Engineer: The target is a DUF2283 domain-containing protein from the Bacteroidota/Chlorobiota group: MKFNYDKETDALYINFIDEPGVDSFEMAPDYIVDVDATGRVLGLEVLNVKKKFNFDSIIFNSLPVKDVQFVGQPI

The starting antibody Fv is: VH: EVQLVESGGGLVQPGGSLRLSCAASGFTFSDHEMHWVRQAPGKGLEWVAYINVGSGSTYYADSVKGRFTISADTSKNTAYLQMNSLRAEDTAVYYCARFAPPYLKFIRAALYWGQGTLVTVSS VL: DIQMTQSPSSLSASVGDRVTITCRASQSVGYVLAWYQQKPGKAPKLLIYSASTLHSGVPSRFSGSRSGTDFTLTISSLQPEDFATYYCQQGNSNPITFGQGTKVEIK

Structure prediction before any mutation:
Amino acid sequence: MKFNYDKETDALYINFIDEPGVDSFEMAPDYIVDVDATGRVLGLEVLNVKKKFNFDSIIFNSLPVKDVQFVGQPI
Amino acid sequence: EVQLVESGGGLVQPGGSLRLSCAASGFTFSDHEMHWVRQAPGKGLEWVAYINVGSGSTYYADSVKGRFTISADTSKNTAYLQMNSLRAEDTAVYYCARFAPPYLKFIRAALYWGQGTLVTVSS
Amino acid sequence: DIQMTQSPSSLSASVGDRVTITCRASQSVGYVLAWYQQKPGKAPKLLIYSASTLHSGVPSRFSGSRSGTDFTLTISSLQPEDFATYYCQQGNSNPITFGQGTKVEIK
Repeated sequence: MKFNYDKETDALYINFIDEPGVDSFEMAPDYIVDVDATGRVLGLEVLNVKKKFNFDSIIFNSLPVKDVQFVGQPI
Repeated sequence: EVQLVESGGGLVQPGGSLRLSCAASGFTFSDHEMHWVRQAPGKGLEWVAYINVGSGSTYYADSVKGRFTISADTSKNTAYLQMNSLRAEDTAVYYCARFAPPYLKFIRAALYWGQGTLVTVSS
Repeated sequence: DIQMTQSPSSLSASVGDRVTITCRASQSVGYVLAWYQQKPGKAPKLLIYSASTLHSGVPSRFSGSRSGTDFTLTISSLQPEDFATYYCQQGNSNPITFGQGTKVEIK
């Protein structure tokens, strides 16, 4: 699972599955779901992120991850 | 600040070759797609090719496939368009454009454009 | 390839008019749709991405919307600096394709 943020557009893409998408739909204003041909959700894109979230910290409760990597410069 | 500067345009005879350059600065070059878009005199925009600078993945419009090659040199922060077997219909202003990072799925659009370089293919 | 069909190809309008330009995709492009403004002798300038999101620095009189494969660029009150040619562009599928353009002229 990858969290990708771009400060130029203030957009966040959360990648669940690394597969090509074929369509998308807006589940709410500024929340766009990426789907494949079978309707499987591949990811979620959030626009205007700074108006919506405070990312001072991220808390993982019982998440079964083996590794956490930070790539690139934090904001 | 982000800057894109095209060079290498000029007059060339049909069947000739040119190499266009797009010198990039002000951003992490390997995070982006670099595109070439052309505009014939008095006509609309026509997409030509892109390169995903990080992965090296490329794609070409059918009108140029087999004749044009896009490449990138990360040590020079420069994208190139090698144009071979040029035809009169390739006459256009050629823009380089930097797209949003490819990990953004719905923003695949040109945030920055160069000023363009004119290619004229004529006898 | 996905064809992008703009209408009208040109229009004449006065300052203060509401202007609407449409773009139809030949098949679904989802929300991967951008609008550009281009003035003579200049490179295009991004106005809107993701069908409806204004690029930084773009005046709020510009707006975009999606209905299925139909996309709309609206200028709520046309200003003198808005006389230009406008292009839509899909990025959902390779090859990337542009509409043929809509020229907005002074009446």

Where do they meet?

Analyst: Mostly on target strands and nearby loops. Numbering each chain sequentially, the target offers acidic Asp6, Glu8, Asp23, Asp34 and Glu45 alongside hydrophobic Ile32 and Leu47. Heavy CDR3 supplies most contacts, helped by light CDR1 and light framework Tyr49. All structures and binding changes here are predictions, not measurements.

Engineer: What does light Tyr49Ser do?

Analyst: Predicted binding is about the same, so the starting design remains the baseline. Tyrosine rests against target Thr9 and hydrogen-bonds to its backbone. Serine makes no lasting contact, suggesting those interactions are dispensable.

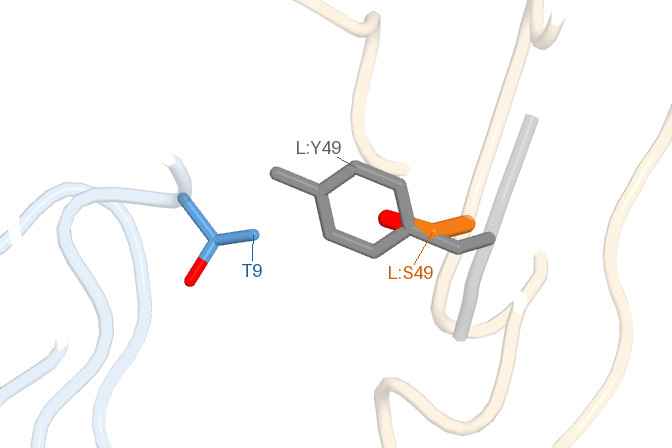
Light Tyr49Ser beside target Thr9, with the old side chain gray, the new one orange and target residues blue. Dashes in these pictures mark polar contacts in a single prediction; the text follows the consensus of the predictions, so the two can differ.

Engineer: And heavy Arg98Gly and Tyr103Arg with light Tyr31Phe?

Analyst: That variant is a poorer predicted binder, with no reliable placement. Glycine cannot keep heavy Arg98's salt bridge to target Glu8, but the replaced tyrosines also make contacts, around target Asn4 and Phe25, so the cause is unresolved.

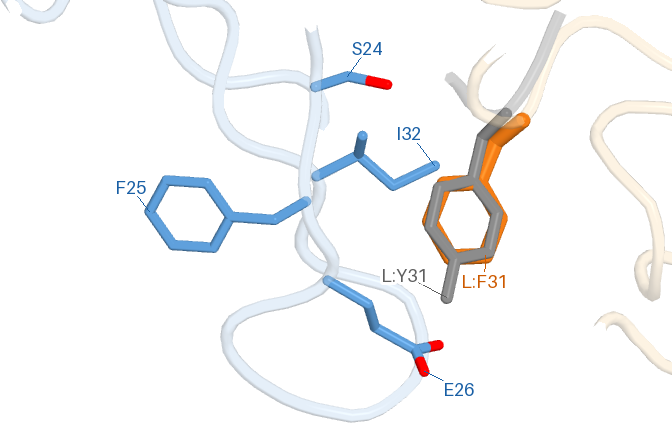
Light Tyr31Phe with target Ser24, Phe25, Glu26 and Ile32.

Engineer: What about heavy Arg98His and Leu104Glu with light Gly30Arg?

Analyst: The combination is computed to be unfavorable, and its geometry is uncertain. It removes the same bridging arginine and puts an acid where heavy Leu104 meets target Asp6 and Ala11. Charge repulsion is one possible contributor.

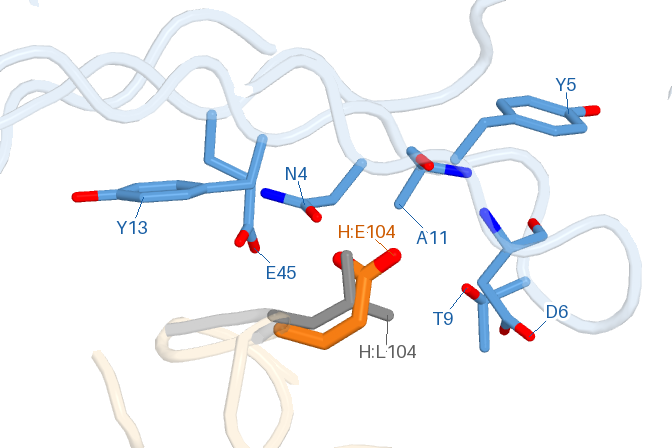
Heavy Leu104Glu, overlaid on the earlier pose, near target Asp6, Ala11 and Glu45.

Engineer: Heavy Tyr103Gly alone?

Analyst: It is computed to be neutral and is not kept. Tyrosine packs against target Asn4 and bonds to the Tyr5 backbone, whereas glycine only grazes target Asn4 and Tyr13. The ring apparently adds little.

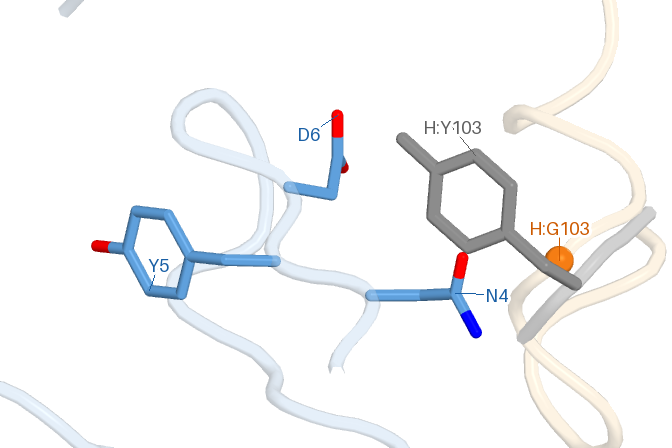
Heavy Tyr103Gly with target Asn4, Tyr5 and Asp6.

Engineer: How do heavy Arg98Ser and Tyr103Ile fare with light Ser50Asp?

Analyst: They give a poorer predicted binder whose contacts cannot be trusted. The arginine pairing with target Glu8 is gone, and an acid replaces a serine that skims target Glu45 and Leu47. Both could worsen the charge match, though neither is isolated.

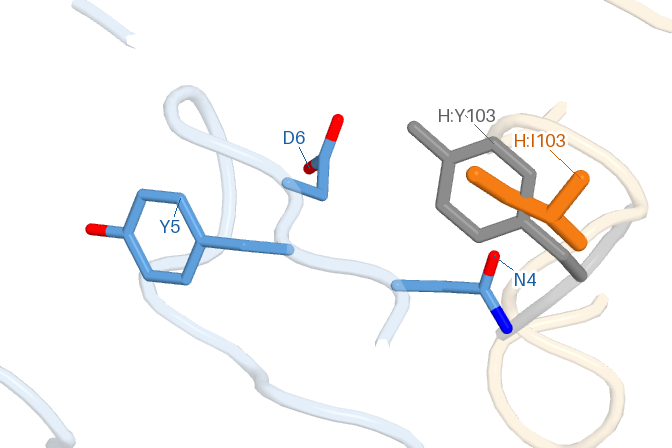
Heavy Tyr103Ile near target Asn4, Tyr5 and Asp6.

Engineer: What happens with light Gly30Gln?

Analyst: It is computed to be favorable and becomes the baseline. Glycine scarcely reaches target Asp23 and Ser24. Glutamine lies against Asp23 and hydrogen-bonds to both the side chain and backbone of Ser24. Light Ser28 and Tyr31 lose their respective bonds to those residues, but the long, neutral amide seems to more than compensate.

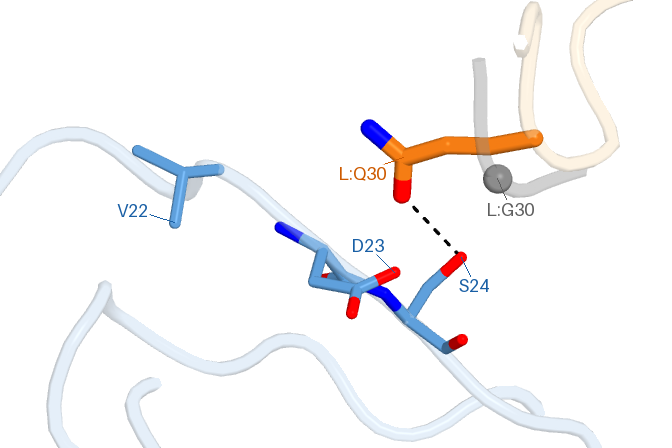
Light Gly30Gln with target Val22, Asp23 and Ser24.

Engineer: And heavy Pro101Ala and Phe106Tyr with light Tyr49Thr?

Analyst: This is a far poorer predicted binder, without a dependable structure. In the baseline, heavy Pro101 meets target Asp6, and heavy Phe106 nestles among target Ser24, Ile32, Asp34 and Glu45. A looser loop or a crowded hydroxyl might hurt, but the replacements cannot be separated.

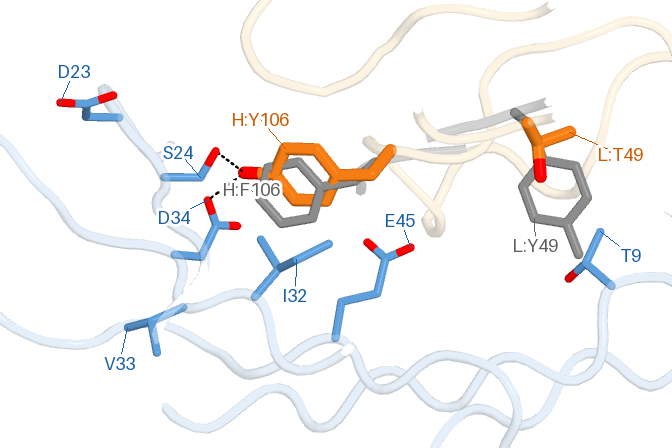
Heavy Phe106Tyr and light Tyr49Thr with target Thr9, Ser24, Ile32, Asp34 and Glu45.

Engineer: Heavy Phe106Ile by itself?

Analyst: The replacement is computed to be unfavorable. Isoleucine still touches target Ile32 and Glu45 and adds Leu47, but loses Ser24, Asp34 and the backbone hydrogen bond to Glu45. Neighboring contacts shift too, with heavy Lys105 gaining a salt bridge to target Asp34. A flat ring probably fills this surface better than a branched chain.

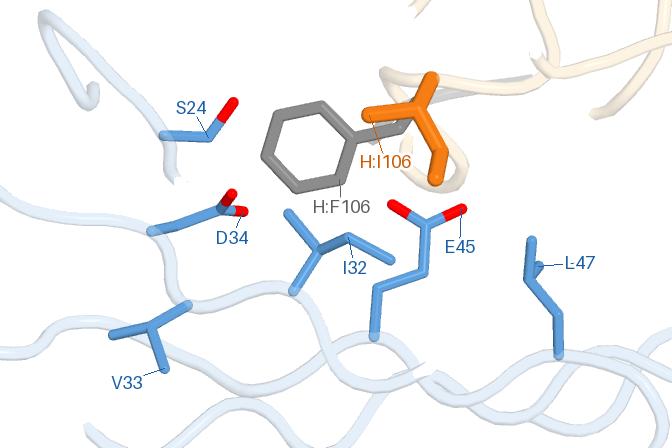
Heavy Phe106Ile among target Ser24, Ile32, Asp34, Glu45 and Leu47.

Engineer: What about heavy Leu104Asn?

Analyst: It yields a better predicted binder and is carried forward. Leucine simply packs against target Asp6, Ala11 and Glu45. Asparagine hydrogen-bonds to target Glu45 and the backbones of Asn4 and Ala11, so a similarly sized amide appears to satisfy polar groups that leucine cannot. Among other shifts, heavy Lys105 gains bonds to target Tyr13 and Asp34, while heavy Tyr103 releases target Tyr5.

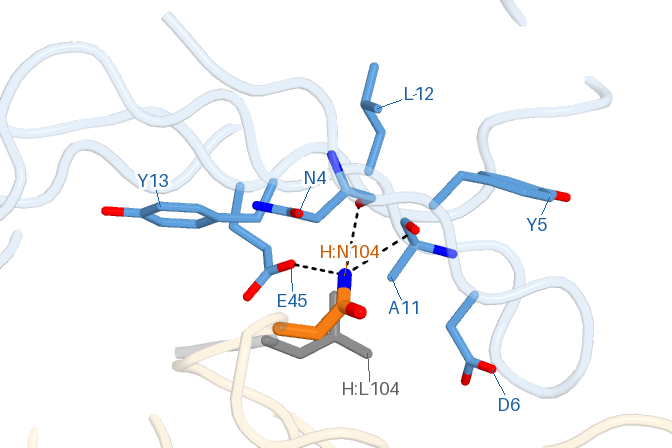
Heavy Leu104Asn with target Asn4, Asp6, Ala11 and Glu45.

Engineer: Then heavy Asn104Phe and Phe106His with light Thr53Asp?

Analyst: Together they are computed to be strongly unfavorable, and no clear arrangement emerges. Phenylalanine cannot make asparagine's side-chain hydrogen bonds, histidine offers target Ile32 a smaller, more polar ring, and aspartate adds charge near target Leu47 and Asn48. Any could contribute.

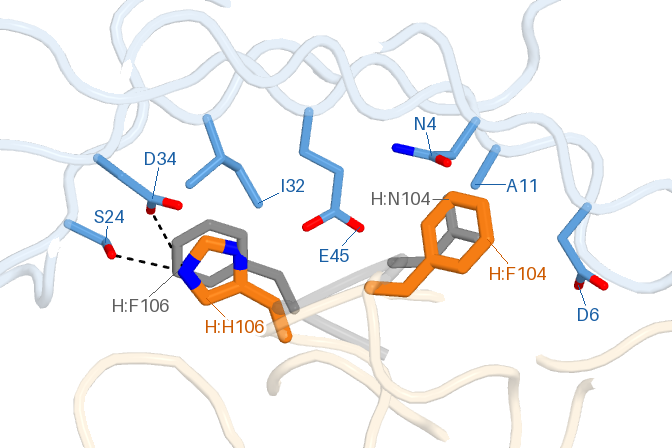
Heavy Asn104Phe and Phe106His with target Asn4, Ala11, Ile32 and Glu45.

Engineer: How does heavy Tyr103Arg do alone?

Analyst: Predicted binding hardly moves, and the baseline stays. Arginine leans on target Asn4 as tyrosine does, while heavy Lys105 loses its hydrogen bond to target Tyr13. The added charge finds no salt bridge.

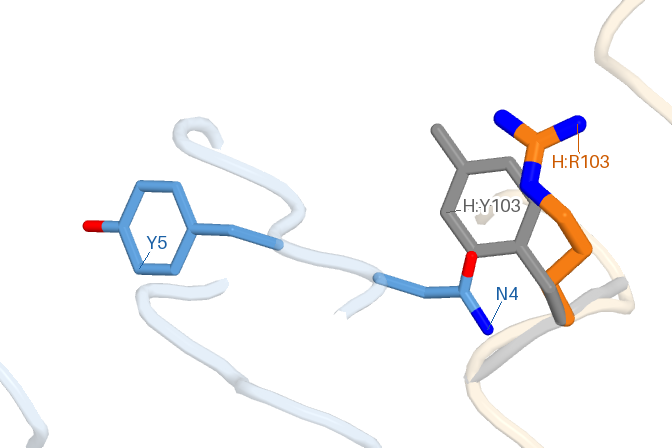
Heavy Tyr103Arg beside target Asn4 and Tyr5.

Engineer: And heavy His32Tyr and Leu111Thr with light Tyr49Phe?

Analyst: The set is computed to be roughly neutral and is not adopted. Heavy position 32 stays peripheral, and threonine gives up most of leucine's contact with target Glu8 and Thr9. Light Phe49 keeps the packing against target Thr9 without the hydrogen bond.

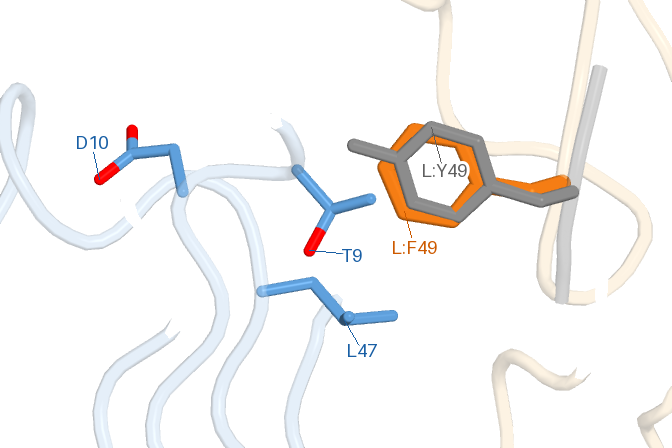
Light Tyr49Phe with target Thr9, Asp10 and Leu47.

Engineer: What of heavy Asn104Tyr and Phe106His with light Gln30Arg?

Analyst: A much poorer predicted binder results, with its placement unresolved. Both hydrogen-bonding amides and the phenyl ring against target Ile32 are replaced at once, so no single loss can be blamed.

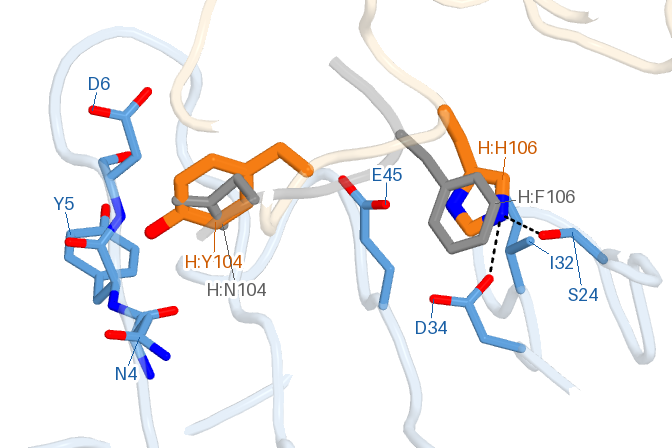
Heavy Asn104Tyr and Phe106His near target Asn4, Asp6, Ile32 and Glu45.

Engineer: Heavy Tyr103Arg and Tyr112Arg with light Tyr49Phe?

Analyst: This variant is a better predicted binder, and all three replacements enter the baseline. Heavy Tyr112's hydrogen bond and packing with target Glu8 give way to a salt bridge. Heavy Arg103 still meets target Asn4 and light Phe49 target Thr9, while heavy Lys105 loses its bond to target Tyr13. The new charge pair is a plausible explanation, but no variant isolates it.

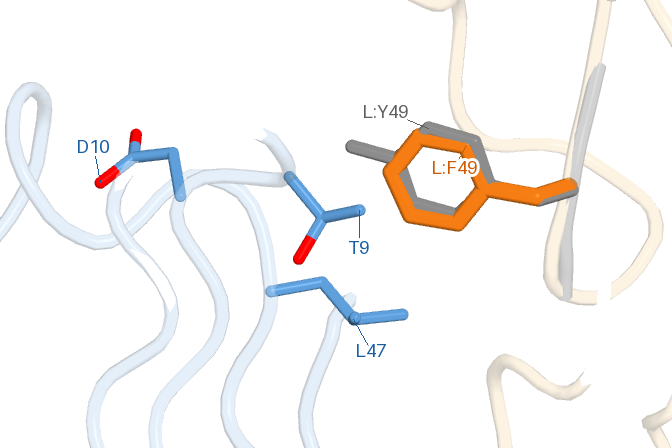
Light Tyr49Phe beside target Thr9, Asp10 and Leu47.

Engineer: What does heavy Asn104Val do?

Analyst: It is computed to be unfavorable. Valine sits against target Asp6 and Ala11, much as leucine does, without asparagine's hydrogen bonds. That supports the inference that this spot rewards the amide's bonding over hydrophobic packing.

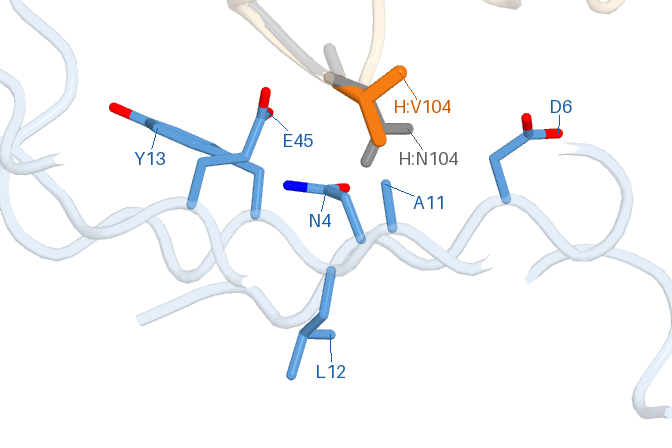
Heavy Asn104Val with target Asn4, Asp6, Ala11 and Glu45.

Engineer: And heavy Ile107Pro?

Analyst: That makes a far poorer predicted binder. Both residues touch target Thr9, and heavy Lys105 merely loses a bond to the target Glu19 backbone, so the contacts do not explain so large a drop. Proline may strain the loop.

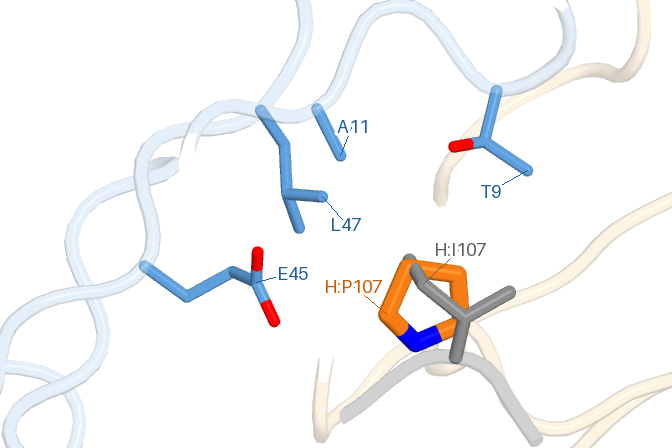
Heavy Ile107Pro near target Thr9, Ala11, Glu45 and Leu47.

Engineer: How about heavy Leu111Glu?

Analyst: It is computed to be highly unfavorable, leaving no credible pose. Leucine lies against target Glu8 and Thr9, where glutamate would probably be repelled. Since threonine is tolerated in a combination, charge seems a likelier cause than lost packing.

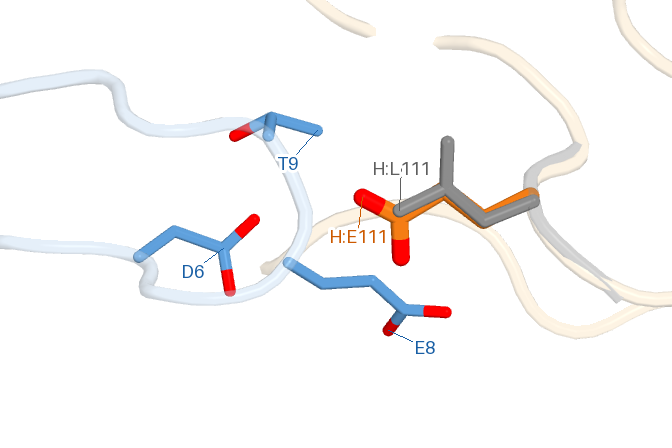
Heavy Leu111Glu, overlaid on the earlier pose, with target Asp6, Glu8 and Thr9.

Engineer: Which design is best overall?

Analyst: The one carrying heavy Tyr103Arg, Leu104Asn and Tyr112Arg with light Gly30Gln and Tyr49Phe. It is a far better predicted binder than the start, with a confidently modelled interface: VH: EVQLVESGGGLVQPGGSLRLSCAASGFTFSDHEMHWVRQAPGKGLEWVAYINVGSGSTYYADSVKGRFTISADTSKNTAYLQMNSLRAEDTAVYYCARFAPPRNKFIRAALRWGQGTLVTVSS VL: DIQMTQSPSSLSASVGDRVTITCRASQSVQYVLAWYQQKPGKAPKLLIFSASTLHSGVPSRFSGSRSGTDFTLTISSLQPEDFATYYCQQGNSNPITFGQGTKVEIK

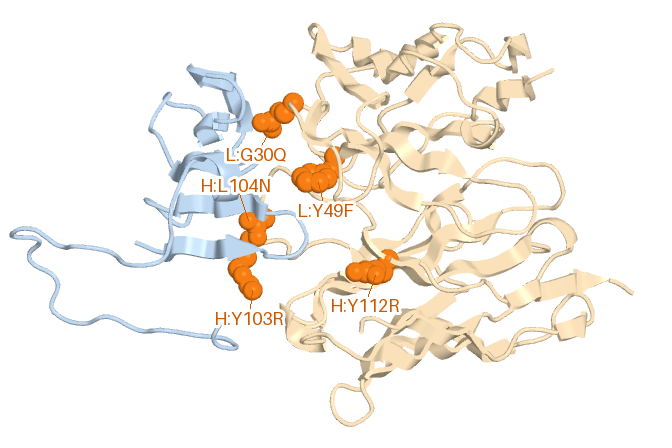
The final complex, with the target pale blue, the binder pale orange and side chains that differ from the start as orange spheres.

Engineer: So what does this target want from a binder?

Analyst: The predictions favor neutral amides that reach the target's backbone: asparagine at heavy 104 and glutamine at light 30. They also favor phenylalanine at heavy 106, against target Ile32. The best design pairs heavy Arg98 and Arg112 with target Glu8, and heavy Lys105 with target Asp34, though their individual worth is untested. Heavy 103 and light 49 are permissive. The predictions argue against proline at heavy 107, hydrophobic residues at heavy 104, and acids facing the target's carboxylates, most clearly at heavy 111.